# An antibody Fv against dynein light chain roadblock

Our starting design is an antibody Fv that rests its heavy and light chains on neighbouring patches of its target, dynein light chain roadblock from jawed vertebrates.

Starting design: VH: QVQLVQSGAEVKKPGASVKVSCKASGYSFTDYDIHWVRQAPGQGLEWMGYIFPKFNWIKYNEKFKGKATMTSDTSASTAYMELSSLRSDDTAVYYCARDLFVGHAMDYWGQGTTVTVSS VL: DIVMTQSPSTLSASVGDRVTITCKASQSVSNLLAWYQQKPGKAPKLLISDATTLQSGVPSRFSGSGSGTEFTLTISSLQPDDFATYFCQQYDSAPFTFGQGTKLEIK

Target: MVGEAAAVLPGSAEVEETLKRIQSQKGVQGIIVVNSEGIPIKSTMDNSTTIQYAGLMHSFIMKARSTVRDIDPQNDLTFLRIRSKKNEIMVAPDKDYFLIVIQNPTE

Predicted starting complex, target first:
Amino acid sequence: MVGEAAAVLPGSAEVEETLKRIQSQKGVQGIIVVNSEGIPIKSTMDNSTTIQYAGLMHSFIMKARSTVRDIDPQNDLTFLRIRSKKNEIMVAPDKDYFLIVIQNPTE
Amino acid sequence: QVQLVQSGAEVKKPGASVKVSCKASGYSFTDYDIHWVRQAPGQGLEWMGYIFPKFNWIKYNEKFKGKATMTSDTSASTAYMELSSLRSDDTAVYYCARDLFVGHAMDYWGQGTTVTVSS
Amino acid sequence: DIVMTQSPSTLSASVGDRVTITCKASQSVSNLLAWYQQKPGKAPKLLISDATTLQSGVPSRFSGSGSGTEFTLTISSLQPDDFATYFCQQYDSAPFTFGQGTKLEIK
């Protein structure tokens, strides 16, 4: 799910339709595209929610990425999944961007 | 020194189309969204949509899907909006305005382009 | 769509008066609200962003307050240049709707 959306992102004239397709998948609550500096540039959710998620998740993913590299410099983070009582947040780096997907907490 | 300069006034007959241009200068054109806002005579402001030129990302107000087509030419630092199948109630001033990404207000506006549709 | 309702629709005041214009959103827009000034035949001009942040070059007699669903624009001492129409706009959730406008007239 998340990896497929990340492969289609920046530079595509069909980005809006790709985001809609992922949003229509069962259990997806929202999708946010964030640049390397942590600024949200695109979202399927309202802007206040987007700003909250983007800021918090950017700080978290940057630490996770550095942790993976500190343990093994030949490694790199491919995605991060955080499951909580009310939702699951998936973050995937893609070149110069991060894709954040908020979805139902299913197993 | 940020400036948005729009194309001149247009008079059209019902059924025609019109393409309004918005040329940007004084900033990095591809780093900002360009919004389109209309104002019918004596009326308030109505948000039509935006384009992000760097990736050609477009969001339309559902009211204007099928009526408006937003494009840009990054080499000319110019955004365009085409209105199709014009009707008399499309008569309005059309503004372009920029903003910086999610959660920002429109800080610079073009001077407006008057489109008049009359038979 | 989030409906933005301004009050009053028309306001008559004298130079030197303190005036307050209100804007109510049909649902919370957090602090993502802007105020614009528009004079006849001219484009709108941004005065205040994020409910309270004064745009560069805007006189300090302008101030904004509020969050969530209720917002105010205050002009502490009217000047002749302030007679114009004022619009609020939410930019939390697309479509990014405007209030109907408040015309500020000289008494």

Numbering runs sequentially along each chain, with no antibody scheme. Binder residues are marked heavy or light; all others belong to the target.

In CDR-H2, heavy Phe55 lies against Tyr97, heavy Trp57 covers Val15, Ile41 and Lys42, and heavy Tyr50 hydrogen-bonds to Lys42. CDR-H3 reaches from Ile39 to a target helix bearing Asn47, Ser48 and Ile51, where the light chain also sits.

Every structure and binding change here is computed from a modelled interface, not measured. Each trial makes one or more swaps in the best design so far, the template, and is judged against it.

## The heavy loops around Ile41

Heavy Trp57 begins on Val15, Ile41 and Lys42. Would heavy Trp57Phe hurt the binder's grip? Yes, it is predicted to weaken binding, so the template stays. The variant has no reliable pose to inspect, but a smaller ring may cover this surface less well.

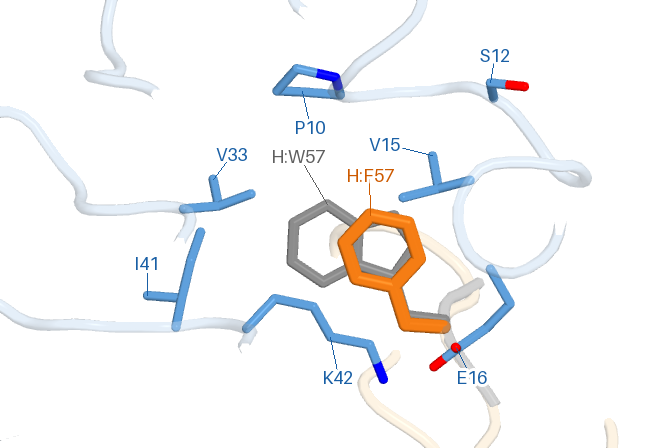
Heavy Trp57Phe overlaid on the template's pose, with the old side chain gray, the new one orange and target residues, including Val15, Ile41 and Lys42, blue. The close-ups each come from a single predicted structure, whose polar contacts are dashed; the description keeps to bonds found in a majority of the models.

Heavy Phe55 touches Tyr97, while heavy Phe101 in CDR-H3 touches Ile39 and Ile41. With heavy Phe55Trp + heavy Phe101Gln, is binding tightened or loosened? Tightened, by the look of the prediction, and both swaps enter the template.

Heavy Trp55 spreads across Ser12, Val15, Val33, Ile41, Lys42 and Tyr97, while heavy Gln101 keeps only Ile41. Nearby, heavy Phe52 gains Ile41, heavy Trp57 gains Leu19, and heavy Tyr50 loses its hydrogen bond. Burying more nonpolar surface is a plausible reason, though neither swap can take the credit alone.

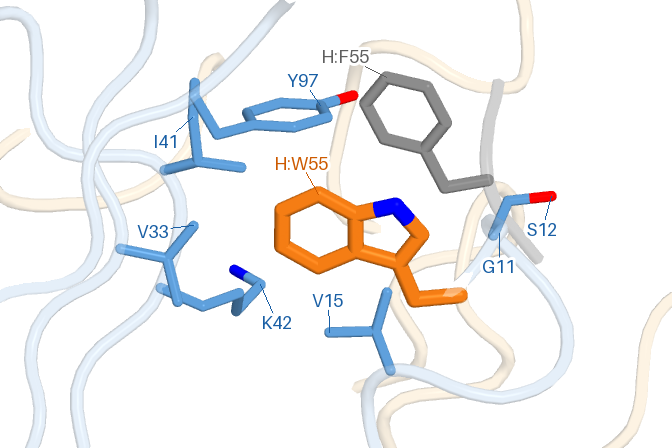
Heavy Phe55Trp among the target's Val15, Val33, Ile41 and Tyr97.

Heavy Phe52 in CDR-H2 now rests on Ile41 and Lys42. Is heavy Phe52Tyr likely to be harmful? Yes, the predicted loss is large, and we keep phenylalanine. No dependable pose emerges; perhaps the added hydroxyl finds neither room nor a hydrogen-bond partner.

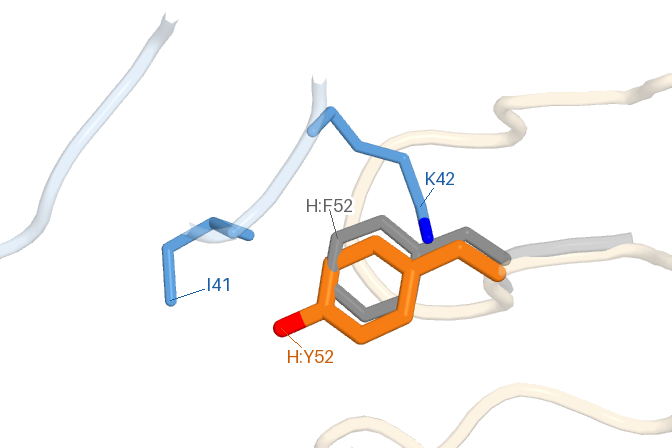
Heavy Phe52Tyr overlaid on the template's pose beside Ile41 and Lys42.

## The Asn47 helix and the neighbouring strands

Light Phe96 in CDR-L3 only grazes Asn47. How would you class light Phe96Tyr: affinity-enhancing, affinity-reducing or neutral? Enhancing, as modelled, and it joins the template. The tyrosine also just grazes Asn47, so the contacts do not explain the gain.

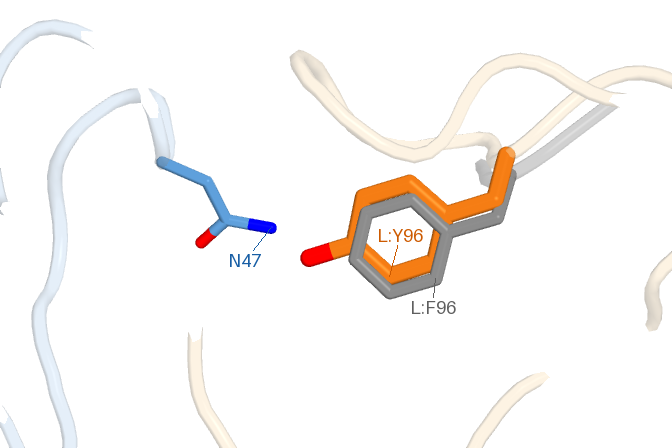
Light Phe96Tyr beside the target's Asn47.

In this template, heavy Trp55 touches Pro10, Val15, Val33, Ile41, Lys42 and Tyr97. Would heavy Trp55Leu hurt the grip? No, predicted binding holds about steady, and the template keeps tryptophan. Leucine packs only against Val15, which suggests that a smaller hydrophobic group can suffice here.

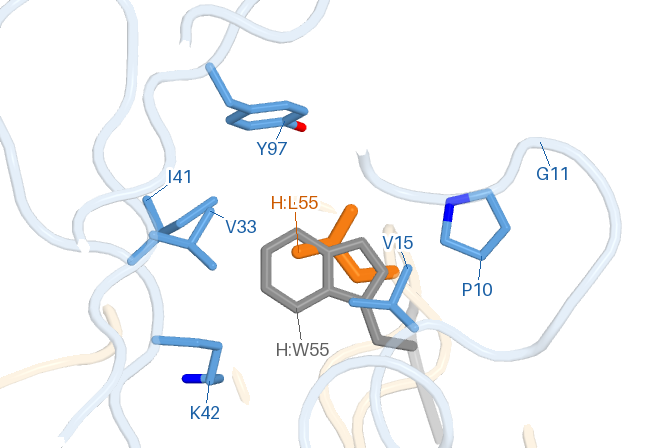
Heavy Trp55Leu among the target's Val15, Val33, Ile41 and Tyr97.

Light Leu32 in CDR-L1 lies against Asn47, Ser48 and Ile51. Does light Leu32Glu tighten or loosen binding? It loosens it greatly in the prediction, and leucine stays. The variant cannot be placed with confidence, but burying a carboxylate beside Ile51 would probably be costly.

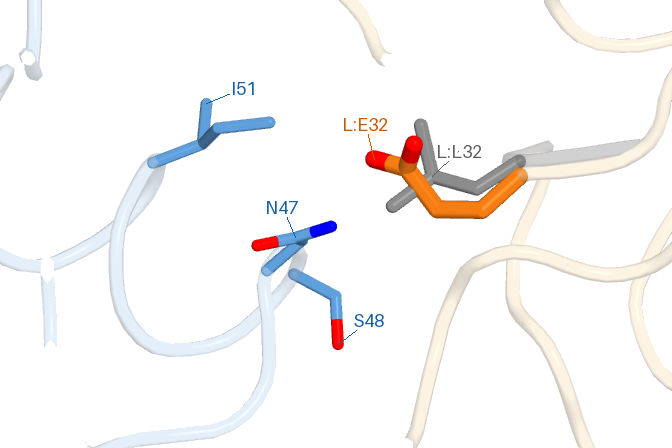
Light Leu32Glu overlaid on the template's pose near Asn47, Ser48 and Ile51.

Heavy Asp33 in CDR-H1 forms a salt bridge with Lys42, and heavy Val102 in CDR-H3 nestles among Pro40, Lys42, Asn47, Thr50 and Ile51. Is heavy Asp33Gly + heavy Val102Ile likely to do harm? Yes, computed binding is far worse, with no trustworthy pose, and the pair is dropped. Glycine cannot make the salt bridge, and isoleucine may crowd its neighbours; either could be responsible.

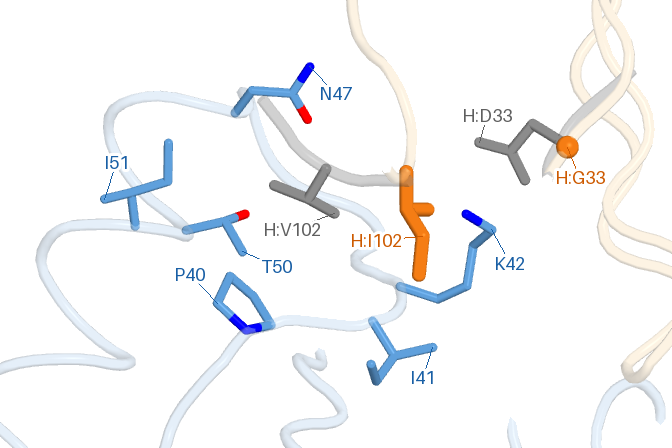
Heavy Asp33Gly + heavy Val102Ile overlaid on the template's pose near Pro40, Lys42, Thr50 and Ile51.

## CDR-H2 and the light-chain loops

Heavy Trp57 now touches Leu19, Lys42 and Thr44. Light Asp92 in CDR-L3 hydrogen-bonds to Asn47 and Ser48, close to the like charge of Asp46. Does heavy Trp57Gln + light Asp92Asn enhance affinity, reduce it or leave it alone? It sharply reduces predicted affinity, and the template stands. Without a credible pose, we can only suspect lost aromatic packing, disturbed hydrogen bonds or both.

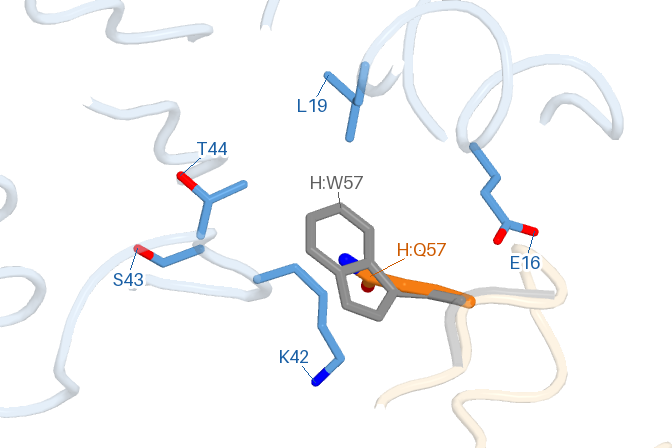
Heavy Trp57Gln overlaid on the template's pose near Leu19, Lys42 and Thr44.

Heavy Trp55 covers the patch around Val15 and Val33, while light Ser30 in CDR-L1 merely brushes Ser48. Would heavy Trp55Ser + light Ser30Asp hurt the grip? Yes, it is expected to weaken it severely, so neither is kept. The pose is uncertain. Serine may be too small and polar to do what leucine can, although the new charge could also contribute.

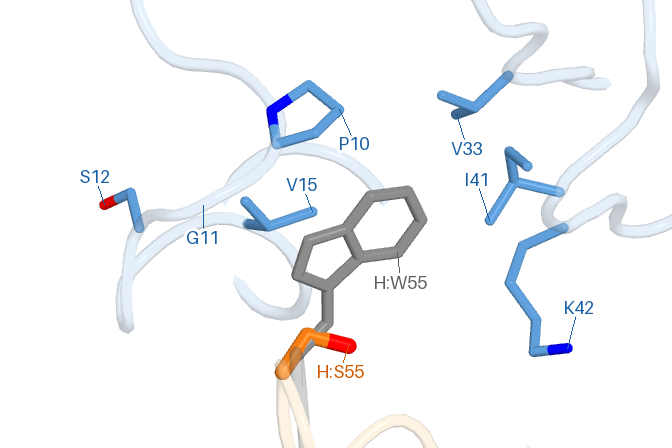
Heavy Trp55Ser overlaid on the template's pose near Val15, Val33 and Ile41.

Return to heavy Trp57, against Leu19, Lys42 and Thr44. With heavy Trp57Gln alone, is binding tighter or looser? Far looser, as computed, again without a reliable pose, and tryptophan stays. This swap could account for the earlier pair's loss, leaving light Asp92Asn unjudged. Since phenylalanine also falls short, the position seems to need tryptophan's broad ring.

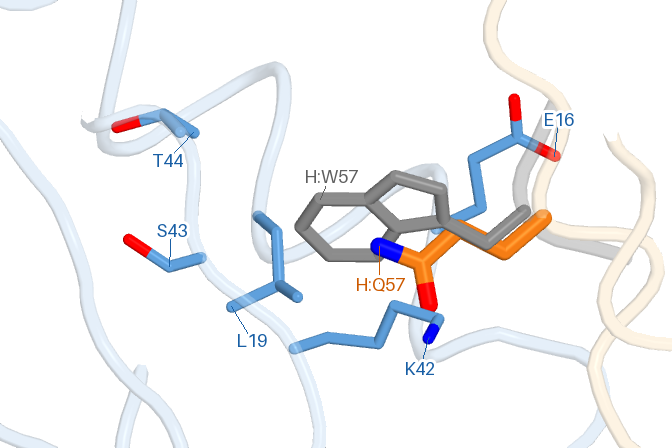
Heavy Trp57Gln overlaid on the template's pose among Glu16, Leu19, Lys42, Ser43 and Thr44.

Light Leu32 still leans on Asn47, Ser48 and Ile51. Is light Leu32Gln likely to be harmful? Yes, modelled binding weakens, and the swap is set aside. Glutamine keeps Asn47 but loses Ser48 and Ile51. Taken with the glutamate result, this suggests that polarity costs packing here and a negative charge costs more.

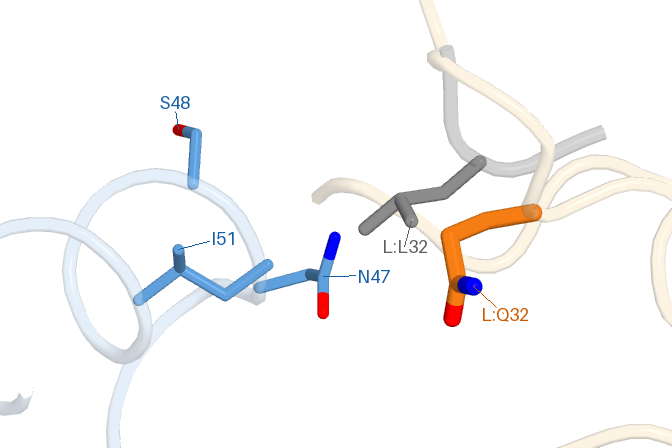
Light Leu32Gln beside the target's Asn47, Ser48 and Ile51.

Heavy Asn56 in CDR-H2 scarcely reaches Glu16, whereas light Asp92 hydrogen-bonds to Asn47 and Ser48. Where does heavy Asn56Lys + light Asp92Tyr belong: enhancing, reducing or neutral? It is predicted to be strongly affinity-reducing, yields no convincing pose and is discarded. Aspartate suits the exposed backbone at the start of a helix, and bulky tyrosine may disrupt that fit, but the lysine's share is unknown.

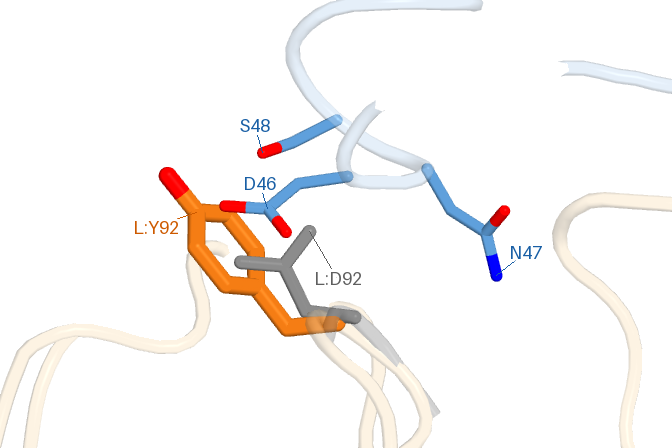
Light Asp92Tyr overlaid on the template's pose near Asp46, Asn47 and Ser48.

Heavy Phe52 sits against Ile41 and the positively charged Lys42. Would heavy Phe52Glu hurt the grip? Yes, predicted binding weakens, and the template is unchanged. Glutamate hardly meets Lys42, heavy Asp33 loses its salt bridge, and heavy Val102 loses Ile51. As tyrosine also fares poorly, a wholly nonpolar ring appears to suit this spot.

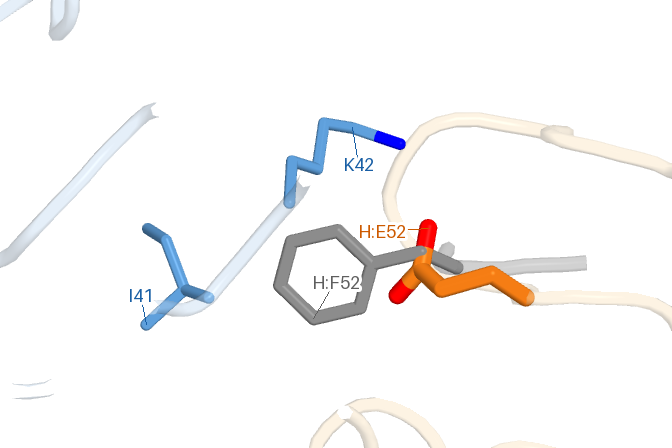
Heavy Phe52Glu beside the target's Ile41 and Lys42.

Heavy Trp55 occupies the Val15 and Val33 patch, and light Leu32 meets the Asn47 helix. With heavy Trp55Phe + light Leu32Glu, is binding tightened or loosened? Greatly loosened, by the look of the model, with no settled pose, so both are left out. The glutamate causes a large loss by itself, so we learn little about the phenylalanine.

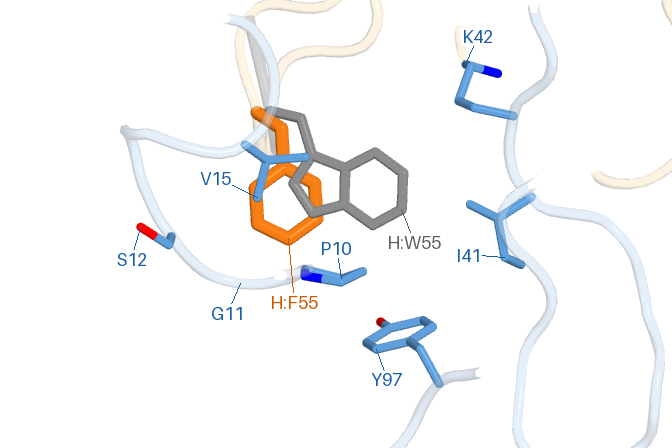
Heavy Trp55Phe overlaid on the template's pose near Val15, Ile41 and Tyr97.

Light Ser93 in CDR-L3 hydrogen-bonds to Asp46 in a target loop. Is light Ser93Lys likely to be harmful? No, it is predicted to be beneficial, and it enters the template. Lysine packs against Asp46 in place of the hydrogen bond, and light Asp92 no longer lies close to that like charge. Better local charge balance is a reasonable inference, though no salt bridge appears.

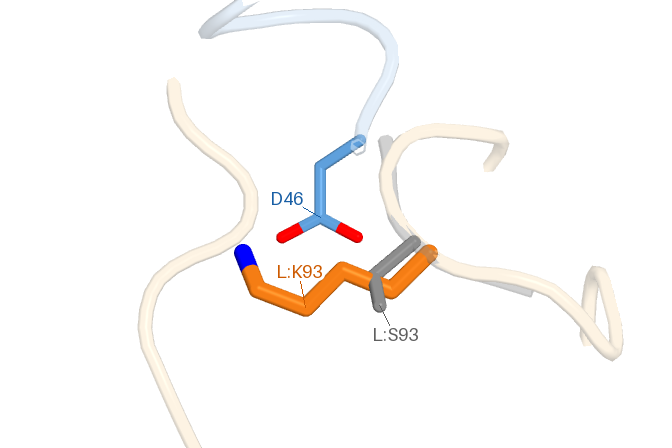
Light Ser93Lys beside the target's Asp46.

## The whole interface

The best design overall carries heavy Phe55Trp + heavy Phe101Gln + light Ser93Lys + light Phe96Tyr. Its predicted binding is far better than the starting design's, and its interface is modelled with moderate confidence.

Best design: VH: QVQLVQSGAEVKKPGASVKVSCKASGYSFTDYDIHWVRQAPGQGLEWMGYIFPKWNWIKYNEKFKGKATMTSDTSASTAYMELSSLRSDDTAVYYCARDLQVGHAMDYWGQGTTVTVSS VL: DIVMTQSPSTLSASVGDRVTITCKASQSVSNLLAWYQQKPGKAPKLLISDATTLQSGVPSRFSGSGSGTEFTLTISSLQPDDFATYFCQQYDKAPYTFGQGTKLEIK

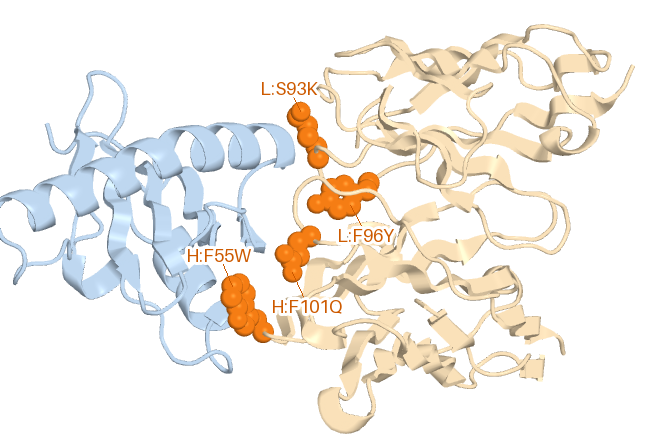
The whole complex, with the target pale blue, the binder pale orange and side chains that differ from the start as orange spheres.

So what does this target want from a binder? Around Val15, Leu19, Ile41 and Lys42, the predictions favor hydrophobic cover: phenylalanine at heavy 52, tryptophan at heavy 57, and tryptophan or leucine at heavy 55. Heavy Asp33 pairs with Lys42, heavy Gln101 touches Ile41, and compact heavy Val102 fits between Pro40 and Ile51, although none of these is tested alone.

Along Asp46 to Ile51, they favor nonpolar leucine at light 32 and lysine at light 93, with the hydrogen bonds of light Asp92 preserved. Tyrosine is preferred at light 96, for reasons that remain unclear.

They argue against shrinking heavy Trp57, adding a hydroxyl or negative charge at heavy 52, and making light 32 polar, above all acidic.